# Shaping a minibinder against a type VI secretion system protein

Target sequence: MSRLGRGVAALSLLLLASLPLAGCKTPKILCFKSSGLGTLAFNSTDASNGGRAVTIDLVFITEKPVFQAISKMKARDYFTNHEQLERDFPKGYRFTQWQVQPGQYLEATAAHAPCNLIGAYIFVNYRGEGEFRQRLGKEKRGTLVLGEKDFKWIPEKG

Starting binder sequence: MKLLDKEIIAYLIDKDIIYAPFRIEYEGKEVTVHVFFKIIDGEPVPSKVYTGKGFKIDLDKILEDLQKKIKATLSKINKEGEAKLKLKEVQ

Computed backbone of the complex, before any changes:
Amino acid sequence: MSRLGRGVAALSLLLLASLPLAGCKTPKILCFKSSGLGTLAFNSTDASNGGRAVTIDLVFITEKPVFQAISKMKARDYFTNHEQLERDFPKGYRFTQWQVQPGQYLEATAAHAPCNLIGAYIFVNYRGEGEFRQRLGKEKRGTLVLGEKDFKWIPEKG
Amino acid sequence: MKLLDKEIIAYLIDKDIIYAPFRIEYEGKEVTVHVFFKIIDGEPVPSKVYTGKGFKIDLDKILEDLQKKIKATLSKINKEGEAKLKLKEVQ
């Protein structure tokens, strides 16, 4: 009885050993991105941000502590704490920045997302109150339309 | 020129601006046309049209049909923030 129970436990141990080893045997062989964004268009209305330019950051995040911090930030918090974030997490994220004038149209190639990407955001430094934060998914292209007091993100199918 | 999208989405931007992008095939290339309408006294009036590439494309028939369709669905656009539109086939 104990020998049969040990035989079943030994088989279960072999299965358990193969499960952790199978998990360890799943190496990160391929570069994997959570965002495939390749191009951005910025369409600013004449009334955008009350007639003032805006700063726009495309942010790629590669570390969980940075993602947890940034995902809770309004754009104002992000732009205010931006330099401290770089000091605290010098490898945890990177960004590309544009300045967009009212009435401006701008088309840009997004920077290549890092292989270890875990999240991507757009922040728009509007003057008024609001979150002004956009989580990016797997879209390849998109247009950021800048209105008077808020923006709209319009992903495009490729 | 050929219209590539079966449906065009008109988006409400602010209370008085409508954005309605669509794709065309022009000279063997896919081109996104960016169109803005401003609502003036209940009428959608074209305010900006561009392709981002500087192509000179005759869009008068498409824009005329688009304006008509936006006007016909303006109540839905105002209530729901967007509407799907089907344009006439372009010759």

The target was a type VI secretion system protein from Sphingomonas sp. R-74633. The site spanned several target strands and their adjoining loops, with the hydrophobic Val145 and Ile154 lying among polar and charged residues such as Asn43, Tyr105, Glu107 and Lys152. The 91-residue binder faced it with four strands.

All structures and binding effects here were predicted, not measured, and may be mistaken. Each step made one or more substitutions in the best design so far, called the reference.

## 1. Glutamine in place of Lys48

Lys48, on the binder's fourth strand, formed a salt bridge with target Asp46 and a hydrogen bond to the backbone of target Gly103. With glutamine there, predicted affinity decreased relative to the reference. The variant could not be placed reliably on the target, perhaps because the positive charge was missing. Lysine stayed.

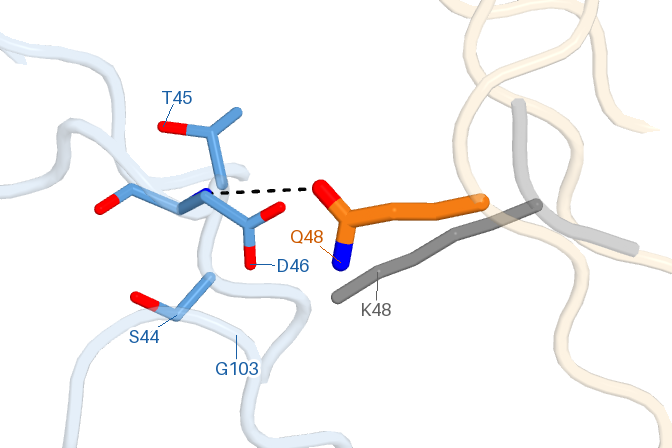
Glutamine (orange) in place of Lys48 (gray), with target Ser44, Thr45, Asp46 and Gly103 in blue. The close-ups each come from a single predicted structure, whose polar contacts are dashed; the text counts only contacts that most of the models share.

## 2. Tyrosine in place of Lys48

Tyrosine next replaced the same lysine, the partner of target Asp46 and Gly103. The modelled complex was far less stable, and its arrangement was again uncertain. A bulky, uncharged ring was probably a poor substitute for a flexible, charged chain, and lysine was retained.

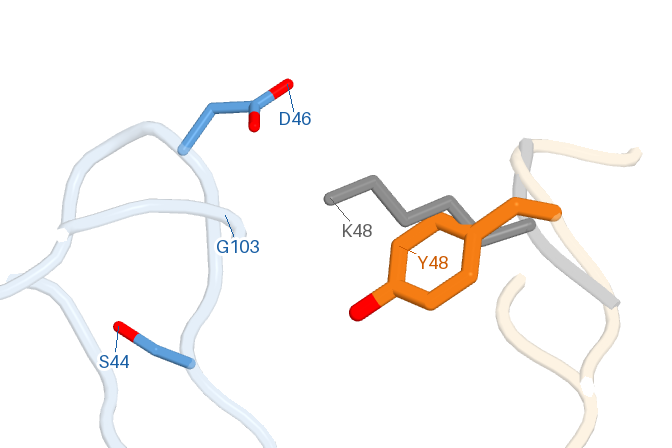
Tyrosine in place of Lys48, superimposed on the reference pose, with target Ser44, Asp46 and Gly103.

## 3. Alanine in place of Thr32

Thr32, on the binder's third strand, only grazed target Glu156. Alanine was predicted to be binding-neutral. It made no lasting contact, while binder Glu30 came near the like-charged Glu156 and binder Lys53 lost its salt bridge to target Glu107. The position seemed peripheral, and the reference stood.

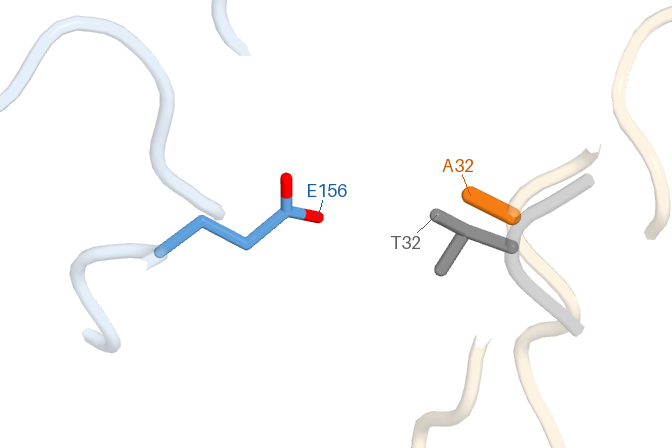
Alanine in place of Thr32, with target Glu156.

## 4. Valine in place of Leu12

Leu12, on the binder's first strand, had only a glancing contact with target Lys152. By the prediction, valine probably made no real difference. It brushed Lys152 just as lightly, suggesting that neither side chain contributed much. Binder Lys53 again lost its salt bridge at no evident cost. Leucine stayed.

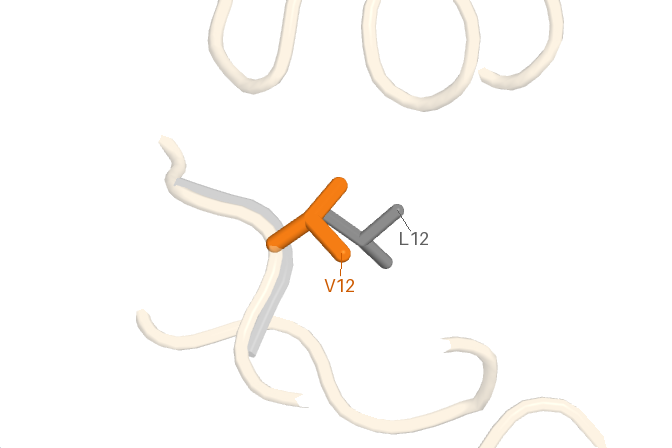
Valine in place of Leu12, with no target residue near enough to draw.

## 5. Phenylalanine in place of Tyr19

Tyr19, on the binder's second strand, rested against target Val145 and Ile154. With phenylalanine, computed binding came out stronger than for the reference. The ring kept those contacts, binder His34 gained packing against target Thr143, and the salt bridge from binder Lys53 disappeared. Removing the hydroxyl plausibly spared the cost of burying a polar group on a hydrophobic patch. This variant became the reference.

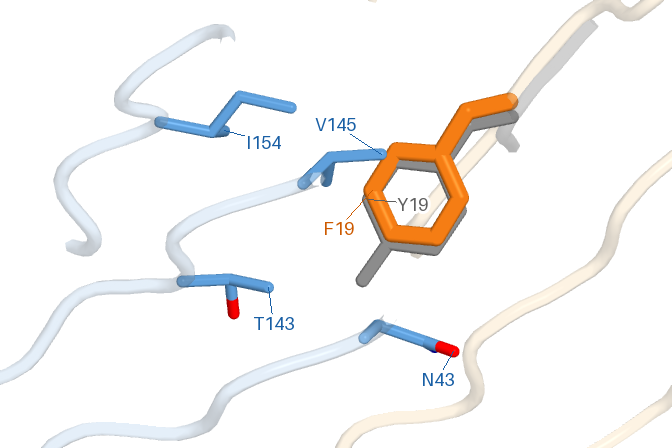
Phenylalanine in place of Tyr19, with target Asn43, Thr143, Val145 and Ile154.

## 6. Arginine in place of Pro21 and histidine in place of Tyr50

Pro21, on the binder's second strand, had no persistent target contact, while Tyr50, on the fourth, lay against target Asn43 and Tyr105. Together, the substitutions were predicted to benefit binding, and both were carried forward.

Arg21 hydrogen-bonded to target Thr143 and the backbone of Ile154 and Pro155, and it lay along Ile154 and Glu156. His50 kept the Tyr105 contact. Binder Phe36 now reached target Ser44, while binder His34 lost its hydrogen bond to Asn43. Arginine's long reach offered a likely explanation, but neither substitution was tried alone, so the credit belonged to the pair.

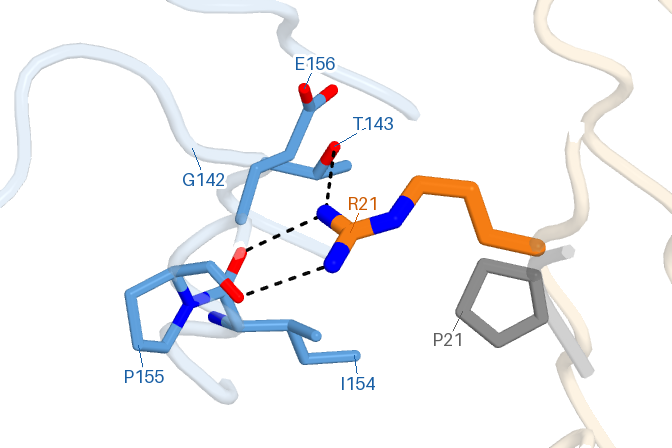
Arginine in place of Pro21, with target Thr143, Ile154, Pro155 and Glu156.

## 7. Arginine in place of Lys48

Binder Lys48 still engaged target Asp46 and the Gly103 backbone. With arginine, predicted affinity was maintained. Arg48 lacked the salt bridge but hydrogen-bonded to target Asn43 and the backbone of Ser44 and Gly103, and binder His34 regained its bond to Asn43. Taken with steps 1 and 2, this suggested that a long, positively charged hydrogen-bond donor mattered more than that particular salt bridge. The reference kept lysine.

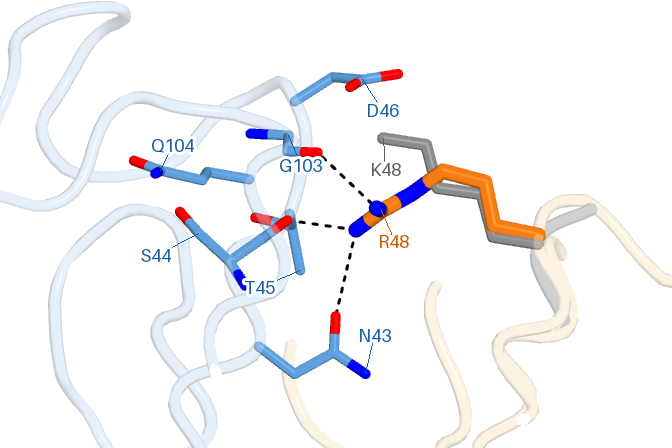
Arginine in place of Lys48, with target Asn43, Ser44, Asp46 and Gly103.

## 8. Asparagine in place of Phe36

Phe36, on the binder's third strand, covered target Asn43, Ser44, Thr45 and Val145. Following the substitution, the modelled complex was about equally stable. Asn36 hydrogen-bonded to Asn43, binder Ile17 settled against Thr45, and binder Phe19 reached target Asn43 and Thr143. These gains may have offset the missing ring. Phenylalanine stayed.

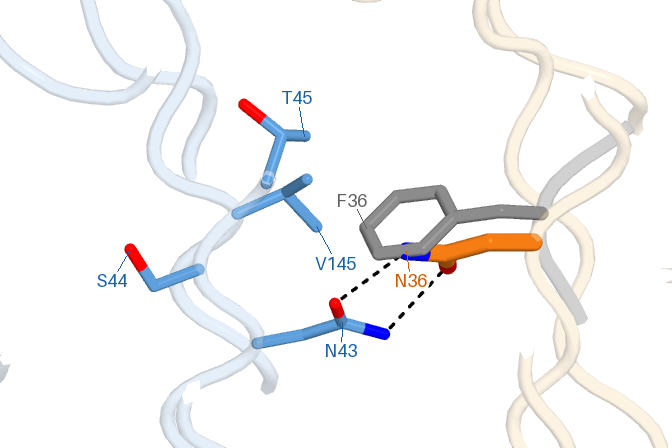
Asparagine in place of Phe36, with target Asn43, Ser44, Thr45 and Val145.

## 9. Glycine in place of Phe19

Binder Phe19 sat on target Val145 and Ile154. Glycine was predicted to hinder binding and was not kept. It had no stable contact with the target. Binder Tyr11 and Ile13 picked up new packing, but Arg21 lost its hydrogen bond to target Thr143 and its packing on Ile154. The ring probably both covered the hydrophobic patch and supported its neighbour, and glycine may also have loosened the strand.

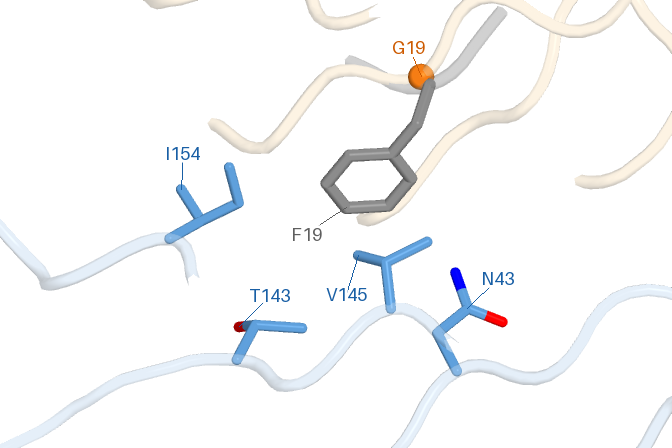
Glycine in place of Phe19, with target Asn43, Thr143, Val145 and Ile154.

## 10. Leucine in place of His50

Binder His50 leaned on target Tyr105. With leucine, computed binding came out far weaker than for the reference, so histidine stayed. No dependable binding geometry emerged from which to read contacts. Since tyrosine and histidine had both fitted here, a flat ring may have suited Tyr105 better than a branched aliphatic chain.

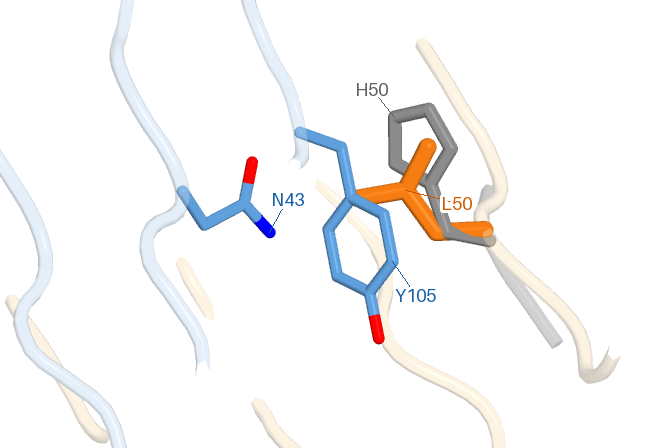
Leucine in place of His50, superimposed on the reference pose, with target Asn43 and Tyr105.

## 11. Glutamate in place of Gly52

Gly52, in a binder loop, skimmed target Tyr105 and Glu107. Glutamate was beneficial for predicted binding and entered the reference. It packed against Glu107 and formed a salt bridge with target Arg141, while the backbone of binder Lys53 gained a hydrogen bond to Glu107. These interactions apparently outweighed any repulsion from the nearby target Glu156.

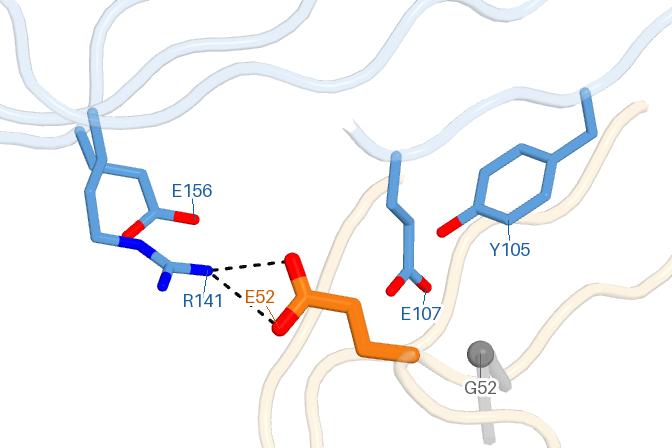
Glutamate in place of Gly52, with target Tyr105, Glu107, Arg141 and Glu156.

## 12. Phenylalanine in place of Tyr11

Tyr11, on the binder's first strand, lay against target Lys152 and Ile154. The prediction for phenylalanine pointed to a probable gain in affinity, and it was carried forward. The contacts were unchanged and did not explain the gain. As at position 19, a ring without a hydroxyl may have been easier to bury.

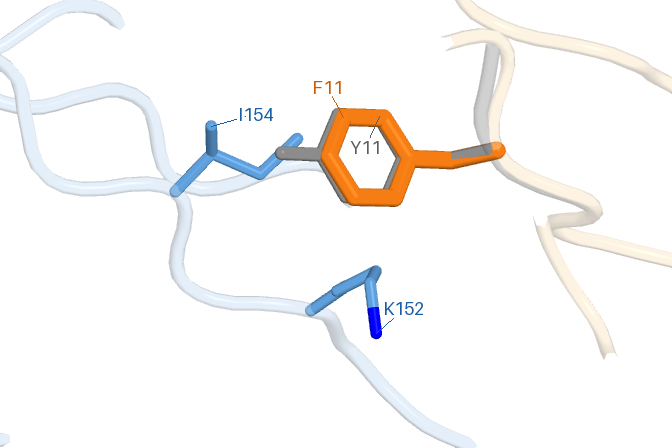
Phenylalanine in place of Tyr11, with target Lys152 and Ile154.

## 13. Arginine in place of Phe11

Binder Phe11 contacted target Lys152 and Ile154. With arginine, expected affinity fell, and the reference stood. Arg11 kept the Ile154 contact but lost Lys152. A ring could lie along that lysine's hydrocarbon stem, whereas another positive charge was probably unwelcome beside it.

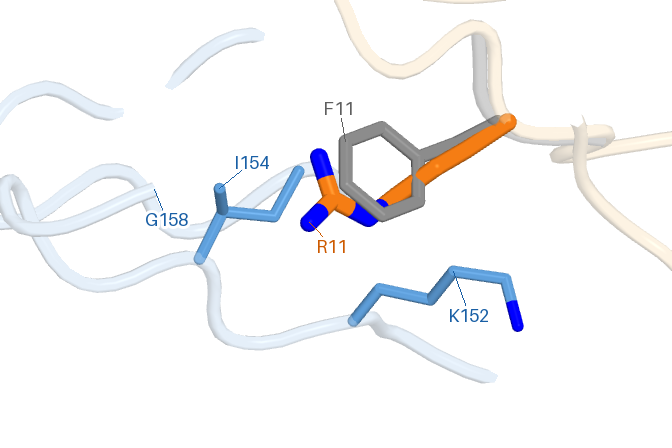
Arginine in place of Phe11, with target Lys152, Ile154 and Gly158.

## 14. Arginine in place of Phe11 and valine in place of Ile17

In the reference, Phe11 rested on target Lys152 and Ile154, and Ile17, on the binder's second strand, scarcely reached target Thr45. Following both substitutions, the modelled complex was far less stable, and neither was kept. Arg11 again contacted only Ile154, and Val17 still grazed Thr45. The loss exceeded that for arginine alone, suggesting an added cost from valine in this combination, though the contacts did not show why.

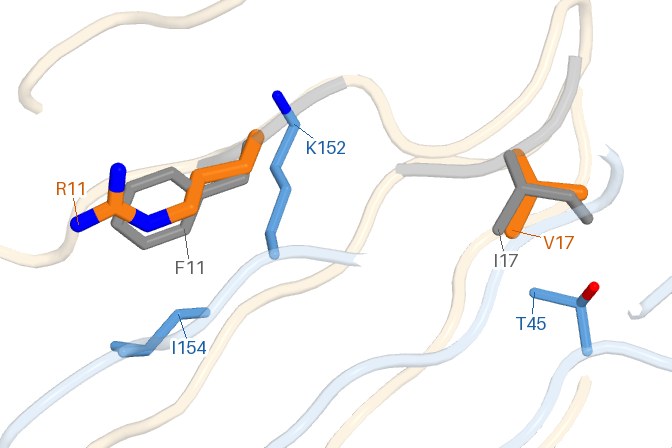
Arginine in place of Phe11 and valine in place of Ile17, with target Thr45, Lys152 and Ile154.

## 15. Arginine in place of Phe11 and leucine in place of Phe36

Binder Phe11 touched target Lys152 and Ile154, while binder Phe36 spanned target Asn43, Ser44, Thr45 and Val145. The paired substitutions were predicted to hinder binding and were not adopted.

Arg11 retained only Ile154, and Leu36 only Asn43 and Thr45. Binder Lys48 exchanged its hydrogen bonds to the backbone of target Ser44 and Gly103 for a salt bridge with Asp46. Arginine alone had given a similar loss, so leucine could not be assigned a cost of its own.

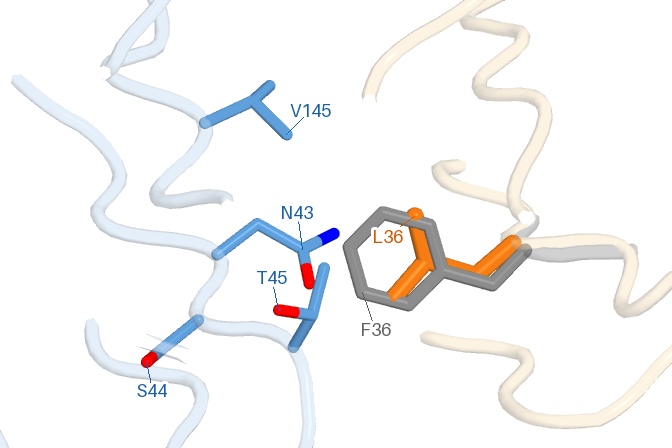
Leucine in place of Phe36, with target Asn43, Ser44, Thr45 and Val145.

## The final design and the target's preferences

The best design was the reference from step 12, carrying Phe11, Phe19, Arg21, His50 and Glu52. It was predicted to bind far better than the starting design, with a confidently modelled interface.

Final binder sequence: MKLLDKEIIAFLIDKDIIFARFRIEYEGKEVTVHVFFKIIDGEPVPSKVHTEKGFKIDLDKILEDLQKKIKATLSKINKEGEAKLKLKEVQ

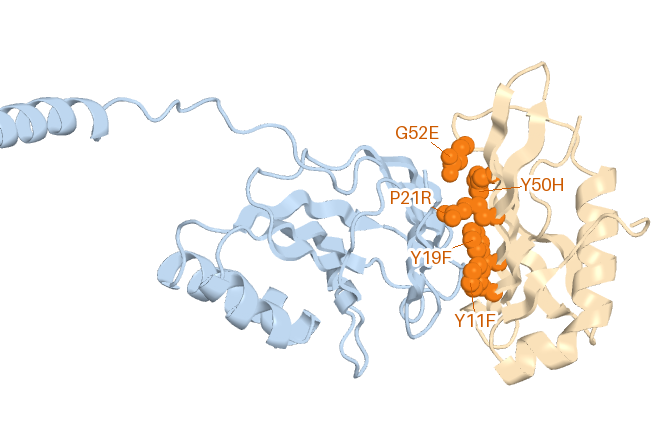
The final complex, with the target in pale blue, the binder in pale orange and side chains that differ from the start as orange spheres.

The predictions favored hydrophobic rings at binder positions 11 and 19, over target Val145, Lys152 and Ile154, with phenylalanine ahead of tyrosine at both. Around these, they favored lysine or arginine at 48 near target Asn43 and Gly103, and glutamate at 52 facing target Arg141. Arginine at 21, reaching the target's backbone, and histidine at 50, against target Tyr105, were favored as a pair. Binder Ile13, Asp14 and His34 also lined the interface but were never varied.

Positions 12, 32 and 36 tolerated valine, alanine and asparagine, respectively. The predictions argued against glutamine or tyrosine at 48, glycine at 19, leucine at 50 and arginine at 11, especially alongside valine at 17.